User: The surface this binder covers is a patch of beta strands and adjoining loops on sporulation protein YqfC from Rummeliibacillus, with a mix of hydrophobic and charged side chains. The binder is an antibody Fv, numbered sequentially along each chain.

Target sequence: MSKRLFQVMPLVEIENFQHMRIRGDLLLETIADNHMIFIHEDYRIKIEADSFHVKLLRDELLALDMENLKKIELTRIED

Starting heavy and light chains: VH: QVQLVQSGAEVKKPGASVKVSCKAFGYLSSIYFIHWVRQAPGQGLEWVGWILLQTGATNYAQKFQGRVTMTRDTSISTAYMELSRLRSDDTAVYYCARLDTEVLSLDIWGQGTMVTVSS VL: DIQMTQSPSSVSASVGDRVTIACRASESIDYFLNWYQQRPGKAPQLLIYAASNLQSGVPSRFSGSGSGTDFTLTINSLQPEDFATYYCQQSDLLRSTFGGGTKLEIK

Modelled complex:
């Protein structure tokens, strides 16, 4: 059961390949100039771009802007 | 309410290392990033870097790359900053601060740790 | 990296004066700009976040404005406790950059 009285609906949303929102459980693994890696809902997500600007980070919400998105790699985490 | 308490003043010789601690009290789940900021006597604030407490990931200012190491021990809610190969111009007060990730500001600061590097 | 330039580096003023401090970023930082007050011998304290929002407990005589590259901190009706050094800071998750500071001294 989630930490809340009701479960927040998970989502990964990319708008215009420039704006990304992630809602739900989030673990930030790596933050660097040209890539970010995080874990969300049993997926390890790597994003490569020329630059990132994080607009908001809370327990279960990440909003960021990306310049010249190059790659998004999703790898399911096996037990 | 969150509070950051730092280790006491240090006096070091050139070439030595120093390790400053920053212990967190209060609502610990609101502490995501710990930033380190230093201030030489009579000078302005200089960002050293941050550590992400969840994963231990770090990011250092270019000036300190190769000399600074930031670590944490989550079992005692403590972050550390170690600066090696000290020189006299590393003499400064070293602060830790919490980043409020909802508004991206350093809203809670430790009391500062004076590090003096002298022969 | 983004450079933050504050002006003036120091200012002398009297109680009751209006003081304005400027901060300029080398490239647009939207509204991601914070202001801090540091009294002598004390840690910095957050005054203003996101260019114009007062931190809880900060008197209304402080105000911030600007976006993009040019930002201003204004203190209306200066009080004795306002004699301190003020820093702007580019707020960003990846890196942080402080301005050089503005020392406010009593005339």
């Amino acid at each position: 059961m989630s930490k809340r009285l009701f479960q927040v609906m998970p989502l990964v949303e990319i708008e215009n390949f420039q704006h990304m929102r992630i809602r739900g459980d989030l673990l930030l693994e790596t933050i660097a100039d040209n890539h970010m890696i995080f874990i969300h809902e049993d997926y390890r997500i790597k994003i490569e771009a020329d630059s990132f600007h994080v607009k908001l980070l809370r327990d279960e919400l990440l909003a960021l802007d990306m310049e010249n998105l190059k790659k998004i790699e999703l790898t399911r985490i096996e037990d | 309410q969150v509070q950051l308490v730092q280790s006491g003043a240090e006096v070091k010789k050139p070439g030595a290392s120093v390790k400053v601690s920053c212990k967190a009290f209060g609502y610990l789940s609101s502490i995501y990033f710990i930033h380190w900021v230093r201030q030489a006597p009579g000078q302005g604030l200089e960002w050293v870097g941050w550590i992400l407490l969840q994963t231990g990931a770090t990011n250092y200012a270019q000036k300190f790359q190769g000399r600074v190491t930031m670590t944490r021990d989550t079992s005692i809610s403590t972050a550390y900053m170690e600066l090696s190969r000290l020189r006299s111009d590393d003499t400064a007060v070293y602060y830790c601060a919490r980043l409020d990730t909802e508004v991206l500001s350093l809203d809670i600061w430790g009391q500062g740790t004076m590090v003096t590097v002298s022969s | 990296d983004i450079q933050m330039t504050q002006s003036p580096s120091s200012v002398s003023a009297s109680v009751g004066d209006r003081v304005t401090i400027a901060c300029r970023a080398s490239e647009s930082i939207d509204y991601f700009l914070n202001w801090y007050q540091q009294r002598p011998g004390k840690a910095p304290q957050l005054l203003i976040y996101a260019a114009s929002n007062l931190q809880s407990g900060v008197p209304s005589r402080f105000s911030g404005s600007g976006s993009g590259t040019d930002f201003t901190l204004t203190i209306n009706s200066l009080q004795p406790e306002d004699f301190a050094t003020y820093y702007c800071q580019q707020s960003d998750l990846l890196r942080s950059t402080f301005g050089g500071g503005t020392k406010l001294e009593i005339k």

What evidence is there for comparing mutations?

Model: Every structure and outcome here is computed by a model that predicts structures, and none comes from a binding measurement. Each design is built on the best one so far, called the template, and compared with it.

User: What does light Leu93Phe do?

Model: Light Leu93 is in CDR-L3, and its contacts are unknown because the starting antibody cannot be placed reliably on the target. The design is predicted to bind more weakly, so leucine stays. The placement is also uncertain with phenylalanine, leaving no contacts to explain the result.

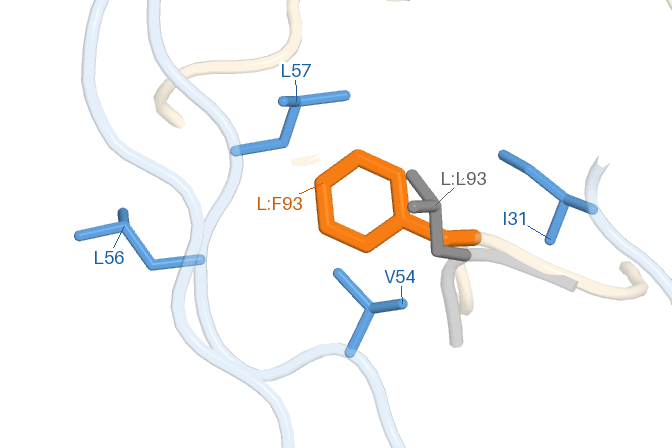
Light Leu93Phe, with the old side chain in gray, the new one in orange, and target Ile31, Val54, Leu56 and Leu57 in blue. Here and below, any dashes link polar atoms that lie close in one sampled model; the text counts only contacts that most of the models share.

User: And light Phe32His, in CDR-L1?

Model: Light Phe32 likewise has no partners that can be assigned. This design comes out about level in the prediction, and the template is unchanged. The histidine lies against target His53 and hydrogen bonds to it, which a phenylalanine ring cannot do, but the contact brings no evident advantage.

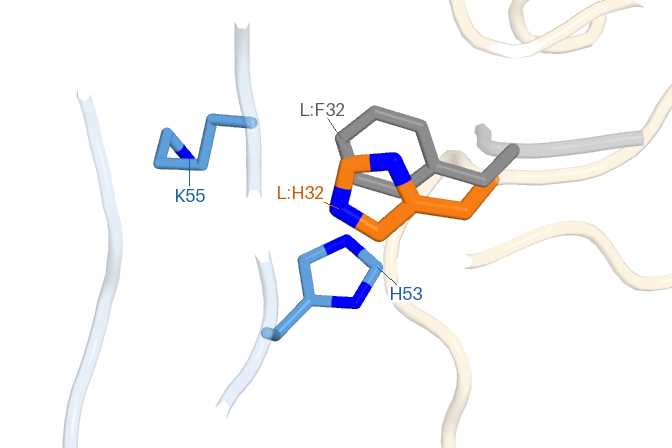
Light Phe32His with target His53 and Lys55.

User: How does heavy Phe33Trp fare?

Model: Heavy Phe33 belongs to CDR-H1, and what it touches in the starting design is unresolved. Tryptophan is predicted to destabilize the complex and is dropped. Its larger ring may be harder to accommodate, though there is no dependable structure to show that.

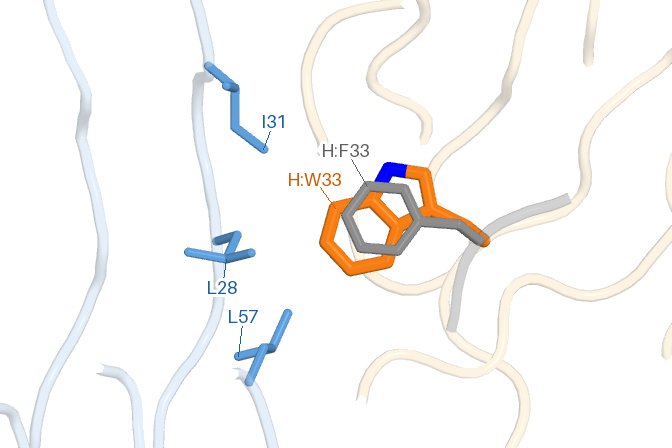
Heavy Phe33Trp with target Leu28, Ile31 and Leu57.

User: What about heavy Leu104Phe?

Model: This leucine is in CDR-H3, again with undefined contacts. The design is predicted to bind more tightly and becomes the template. The antibody now has a credible placement, with heavy Phe104 resting on target Val54 and Lys55. A broad, flat ring probably covers the valine and the hydrocarbon part of the lysine better than leucine does.

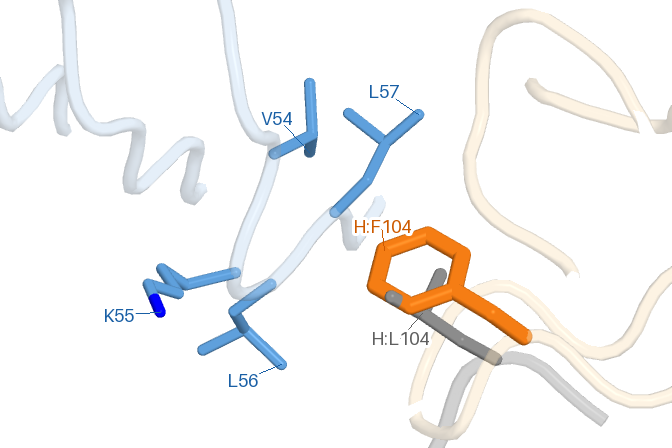
Heavy Leu104Phe with target Val54, Lys55, Leu56 and Leu57.

User: What happens with heavy Ala57Gly?

Model: Heavy Ala57, in CDR-H2, only grazes target Glu29. Glycine comes out behind in the prediction, so alanine remains. The glycine makes no consistent contact, and other residues shift. Target Asp59 hydrogen bonds to heavy Tyr32 in place of heavy Ser30, heavy Ile31 leaves target Leu57, and light Leu94 leaves target Asp33. Glycine's flexibility may loosen the loop and alter how the antibody sits.

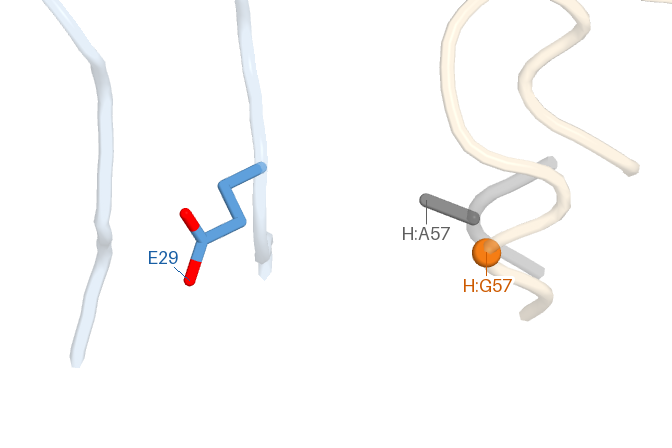
Heavy Ala57Gly with target Glu29.

User: What is the effect of light Leu93Pro?

Model: In the current template, light Leu93 nestles against target Ile31, Val54 and Leu57. Proline is predicted to destabilize the complex greatly and is not kept. The model no longer settles on a binding arrangement. Proline probably lacks the reach to cover this hydrophobic cluster and may distort the loop. Given the phenylalanine result, leucine's shape seems to matter as well as its hydrophobicity.

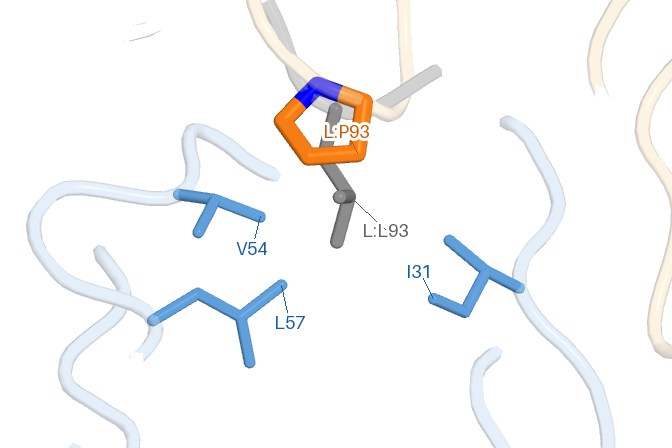
Light Leu93Pro with target Ile31, Val54 and Leu57.

User: How about heavy Phe104Tyr?

Model: This adds a hydroxyl to the ring lying on target Val54 and Lys55. The design is predicted to bind more weakly, and the template keeps phenylalanine. The tyrosine's contacts cannot be trusted, but one possibility is that its hydroxyl is partly buried without a hydrogen bond partner.

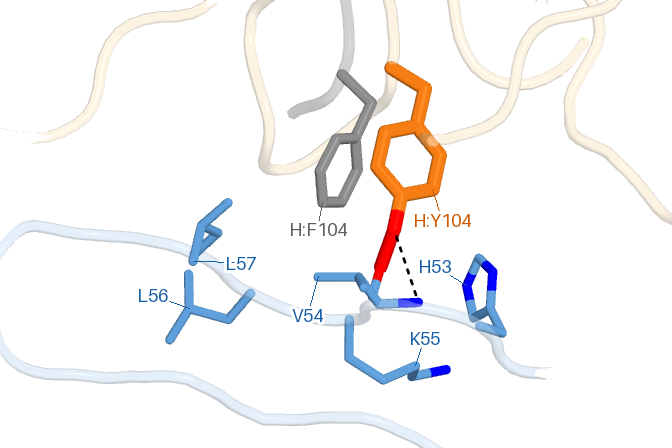
Heavy Phe104Tyr with target His53, Val54, Lys55, Leu56 and Leu57.

User: And heavy Phe104Ala?

Model: Here the ring covering target Val54 and Lys55 is removed altogether. The design comes out far behind in the prediction and is set aside. No reliable placement remains, plausibly because a methyl group leaves that surface uncovered. Among leucine, tyrosine, alanine and phenylalanine, the predictions prefer the nonpolar aromatic ring.

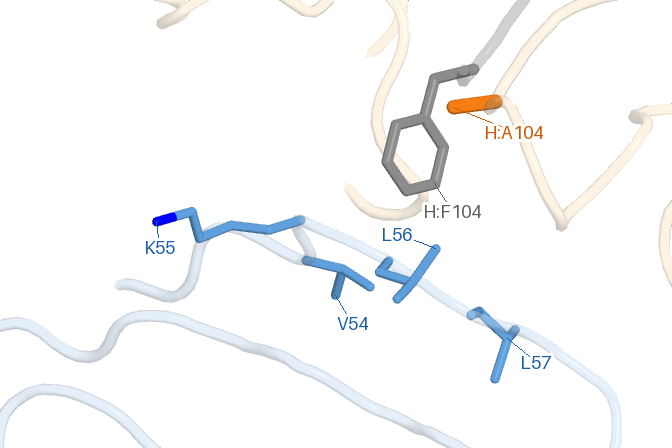
Heavy Phe104Ala with target Val54, Lys55, Leu56 and Leu57.

User: What does heavy Ile31Met + Thr101Glu do?

Model: Heavy Ile31, in CDR-H1, touches target Leu57 and Asp59. Heavy Thr101, in CDR-H3, sits against target Leu57 and hydrogen bonds to its backbone. With both replaced, the design is predicted to bind much more weakly, and neither mutation is carried forward. Its position on the target is uncertain. Glutamate cannot donate a hydrogen bond as threonine does, and methionine may fit less snugly than isoleucine, but their effects cannot be separated.

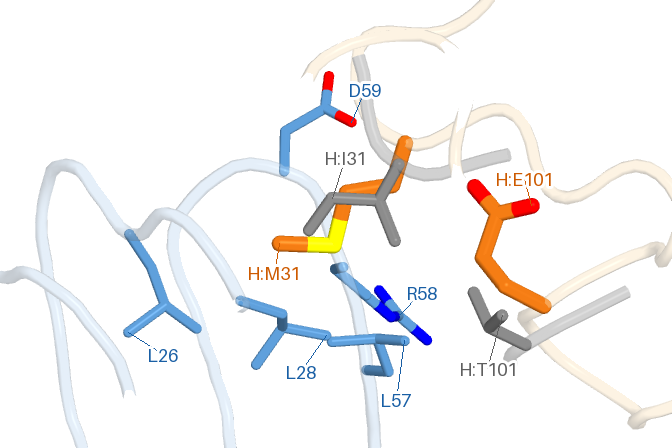
Heavy Ile31Met + Thr101Glu with target Leu26, Leu28, Leu57, Arg58 and Asp59.

User: How does heavy Ser30Ile fare?

Model: Heavy Ser30, in CDR-H1, hydrogen bonds to target Asp59. The mutation is predicted to stabilize the complex and joins heavy Phe104 in the template. Isoleucine hydrogen bonds to target Asp59 through its own backbone and also presses against it, while heavy Ile31 gains a contact with target Leu28. The serine hydroxyl therefore seems dispensable, and a larger side chain probably adds useful packing.

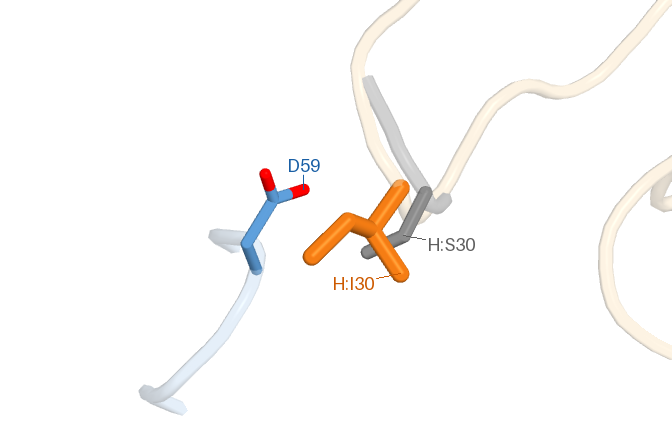
Heavy Ser30Ile with target Asp59.

User: What about heavy Phe33Met?

Model: In this template, heavy Phe33 lies on target Ile31 and Leu57. Methionine falls far behind in the prediction and is discarded. It only brushes target Ile31. In addition, heavy Ile30 loses its hydrogen bond and packing with target Asp59, and heavy Ile31 loses target Leu28. The rigid ring may brace CDR-H1 against the target in a way that a flexible chain cannot.

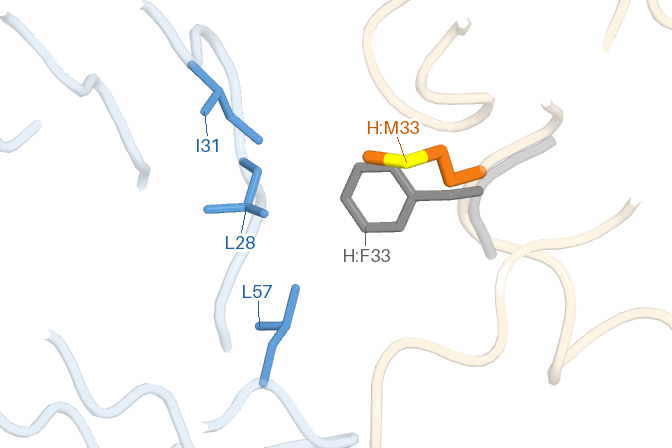
Heavy Phe33Met with target Leu28, Ile31 and Leu57.

User: And heavy Phe33Val?

Model: This swaps the ring on target Ile31 and Leu57 for a short, branched side chain. The design is predicted to bind far more weakly, so phenylalanine stays. The model gives no trustworthy contacts, but valine is probably too short. With tryptophan and methionine also behind, the site appears to need phenylalanine's particular size and shape.

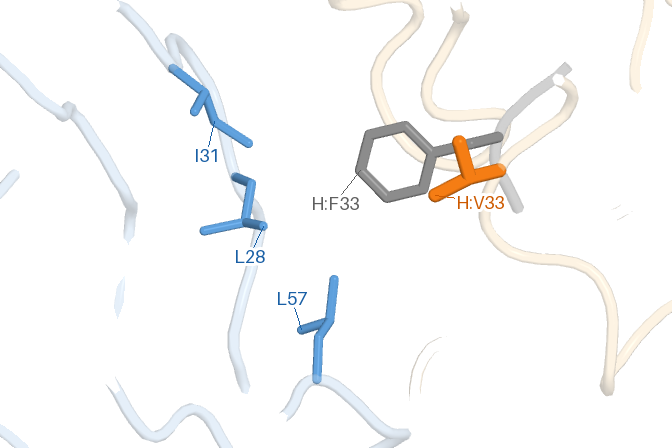
Heavy Phe33Val with target Leu28, Ile31 and Leu57.

User: What happens with heavy Gln54Arg?

Model: Heavy Gln54, in CDR-H2, hydrogen bonds to the backbone of target Leu26 and Leu28 and leans on Leu27 between them. Arginine is predicted to destabilize the complex and is not adopted. It still touches target Leu27 but makes neither hydrogen bond. Heavy Thr55 and Ala57 gain contacts with target Glu29 and Thr30, respectively, while CDR-H1 loses its backbone hydrogen bonds to target Asp59 and the contact from heavy Ile31 to target Leu28. Glutamine's amide, which both donates and accepts hydrogen bonds, probably matches this exposed backbone better.

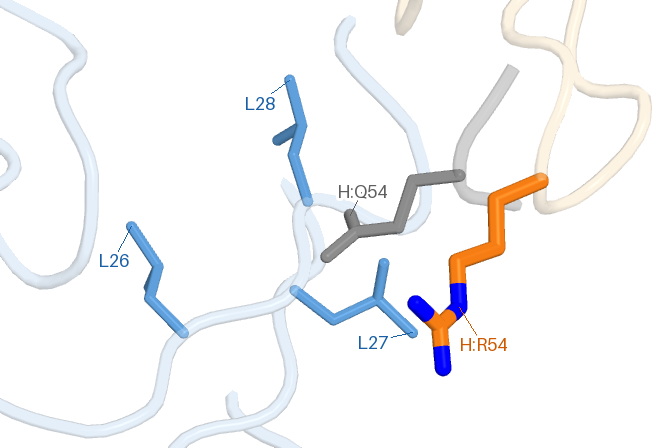
Heavy Gln54Arg with target Leu26, Leu27 and Leu28.

User: What is the effect of heavy Ile30Arg + Ala57Leu?

Model: Heavy Ile30 rests on target Asp59 and bonds to it through its backbone, while heavy Ala57 just skims target Leu28 and Glu29. The pair comes out ahead in the prediction, and both enter the template. Heavy Arg30 keeps the contacts with target Asp59 and adds salt bridges to target Asp25 and Glu60. Heavy Leu57 reaches target Thr30 and Ile31. Elsewhere, heavy Thr101 gains a hydrogen bond between its backbone and that of target Leu57, and heavy Trp50 loses contact with target Ile31. Complementary charge and added packing could each help, but neither mutation is tested alone.

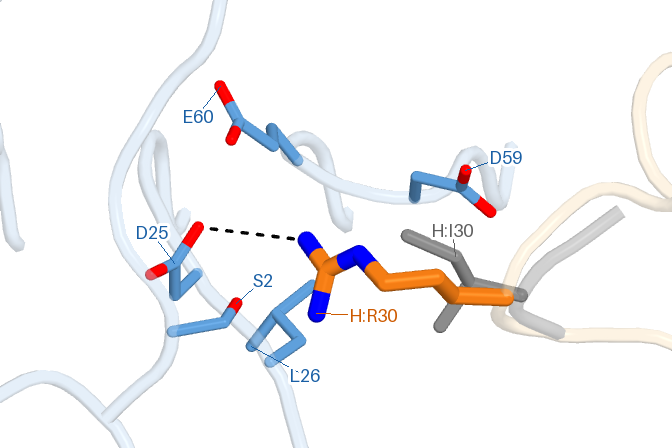
Heavy Ile30Arg with target Ser2, Asp25, Leu26, Asp59 and Glu60.

User: How about heavy Thr55Tyr?

Model: Heavy Thr55, in CDR-H2, touches target Leu27 and hydrogen bonds to the backbone of target Leu28. Tyrosine is predicted to destabilize the complex severely, so threonine is retained. The ring lies on target Leu27 and Leu28, and the hydrogen bond moves to the backbone of target Leu26. Heavy Gln54 loses its contacts with target Leu26 and Leu27, and heavy Arg30 stops packing against target Asp59, although heavy Leu57 gains target Leu28 and Glu29. The bulky tyrosine seems to displace its neighbor by taking over the same partners.

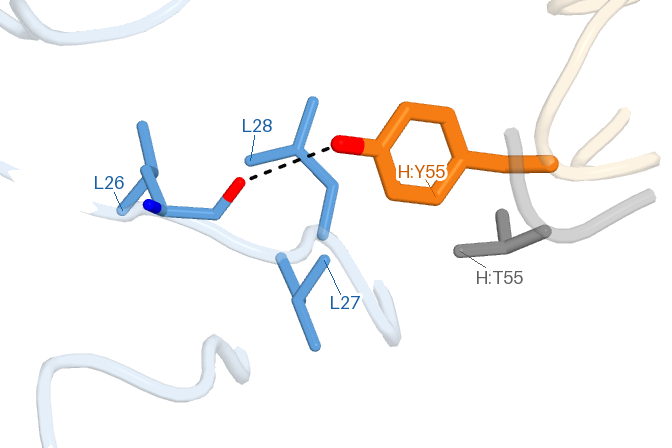
Heavy Thr55Tyr with target Leu26, Leu27 and Leu28.

User: Which design is best overall?

Model: It carries heavy Ser30Arg + Ala57Leu + Leu104Phe, with the light chain unchanged. It is predicted to bind far more tightly than the starting design, although confidence in its modelled interface is only moderate.

Its sequences are: VH: QVQLVQSGAEVKKPGASVKVSCKAFGYLSRIYFIHWVRQAPGQGLEWVGWILLQTGLTNYAQKFQGRVTMTRDTSISTAYMELSRLRSDDTAVYYCARLDTEVFSLDIWGQGTMVTVSS VL: DIQMTQSPSSVSASVGDRVTIACRASESIDYFLNWYQQRPGKAPQLLIYAASNLQSGVPSRFSGSGSGTDFTLTINSLQPEDFATYYCQQSDLLRSTFGGGTKLEIK

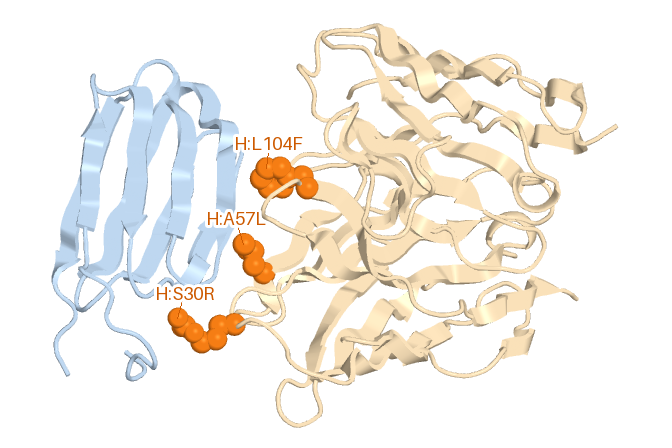
The whole final complex, with the target in pale blue, the binder in pale orange, and the side chains that differ from the start as orange spheres.

User: What does this target want from a binder?

Model: The predictions favor closely fitted hydrophobic side chains over the strands. Phenylalanine at heavy 33 and leucine at light 93 share target Ile31 and Leu57, and phenylalanine at heavy 104 covers target Val54 and Lys55. Exposed target backbone appears to suit neutral polar residues, namely heavy Gln54, Thr55 and Thr101.

Around that center, the predictions favor arginine at heavy 30, facing the acidic loops, together with leucine at heavy 57. Salt bridges from heavy Glu102 to target Arg58 and from light Arg95 to target Asp33 also appear in the model, though no mutation tests them.

The predictions argue against resizing the central hydrophobic residues, adding a hydroxyl at heavy 104, or placing proline at light 93 or glycine at heavy 57. They also disfavor long or bulky replacements at heavy 54 and 55, where glutamine and threonine already meet the target's backbone.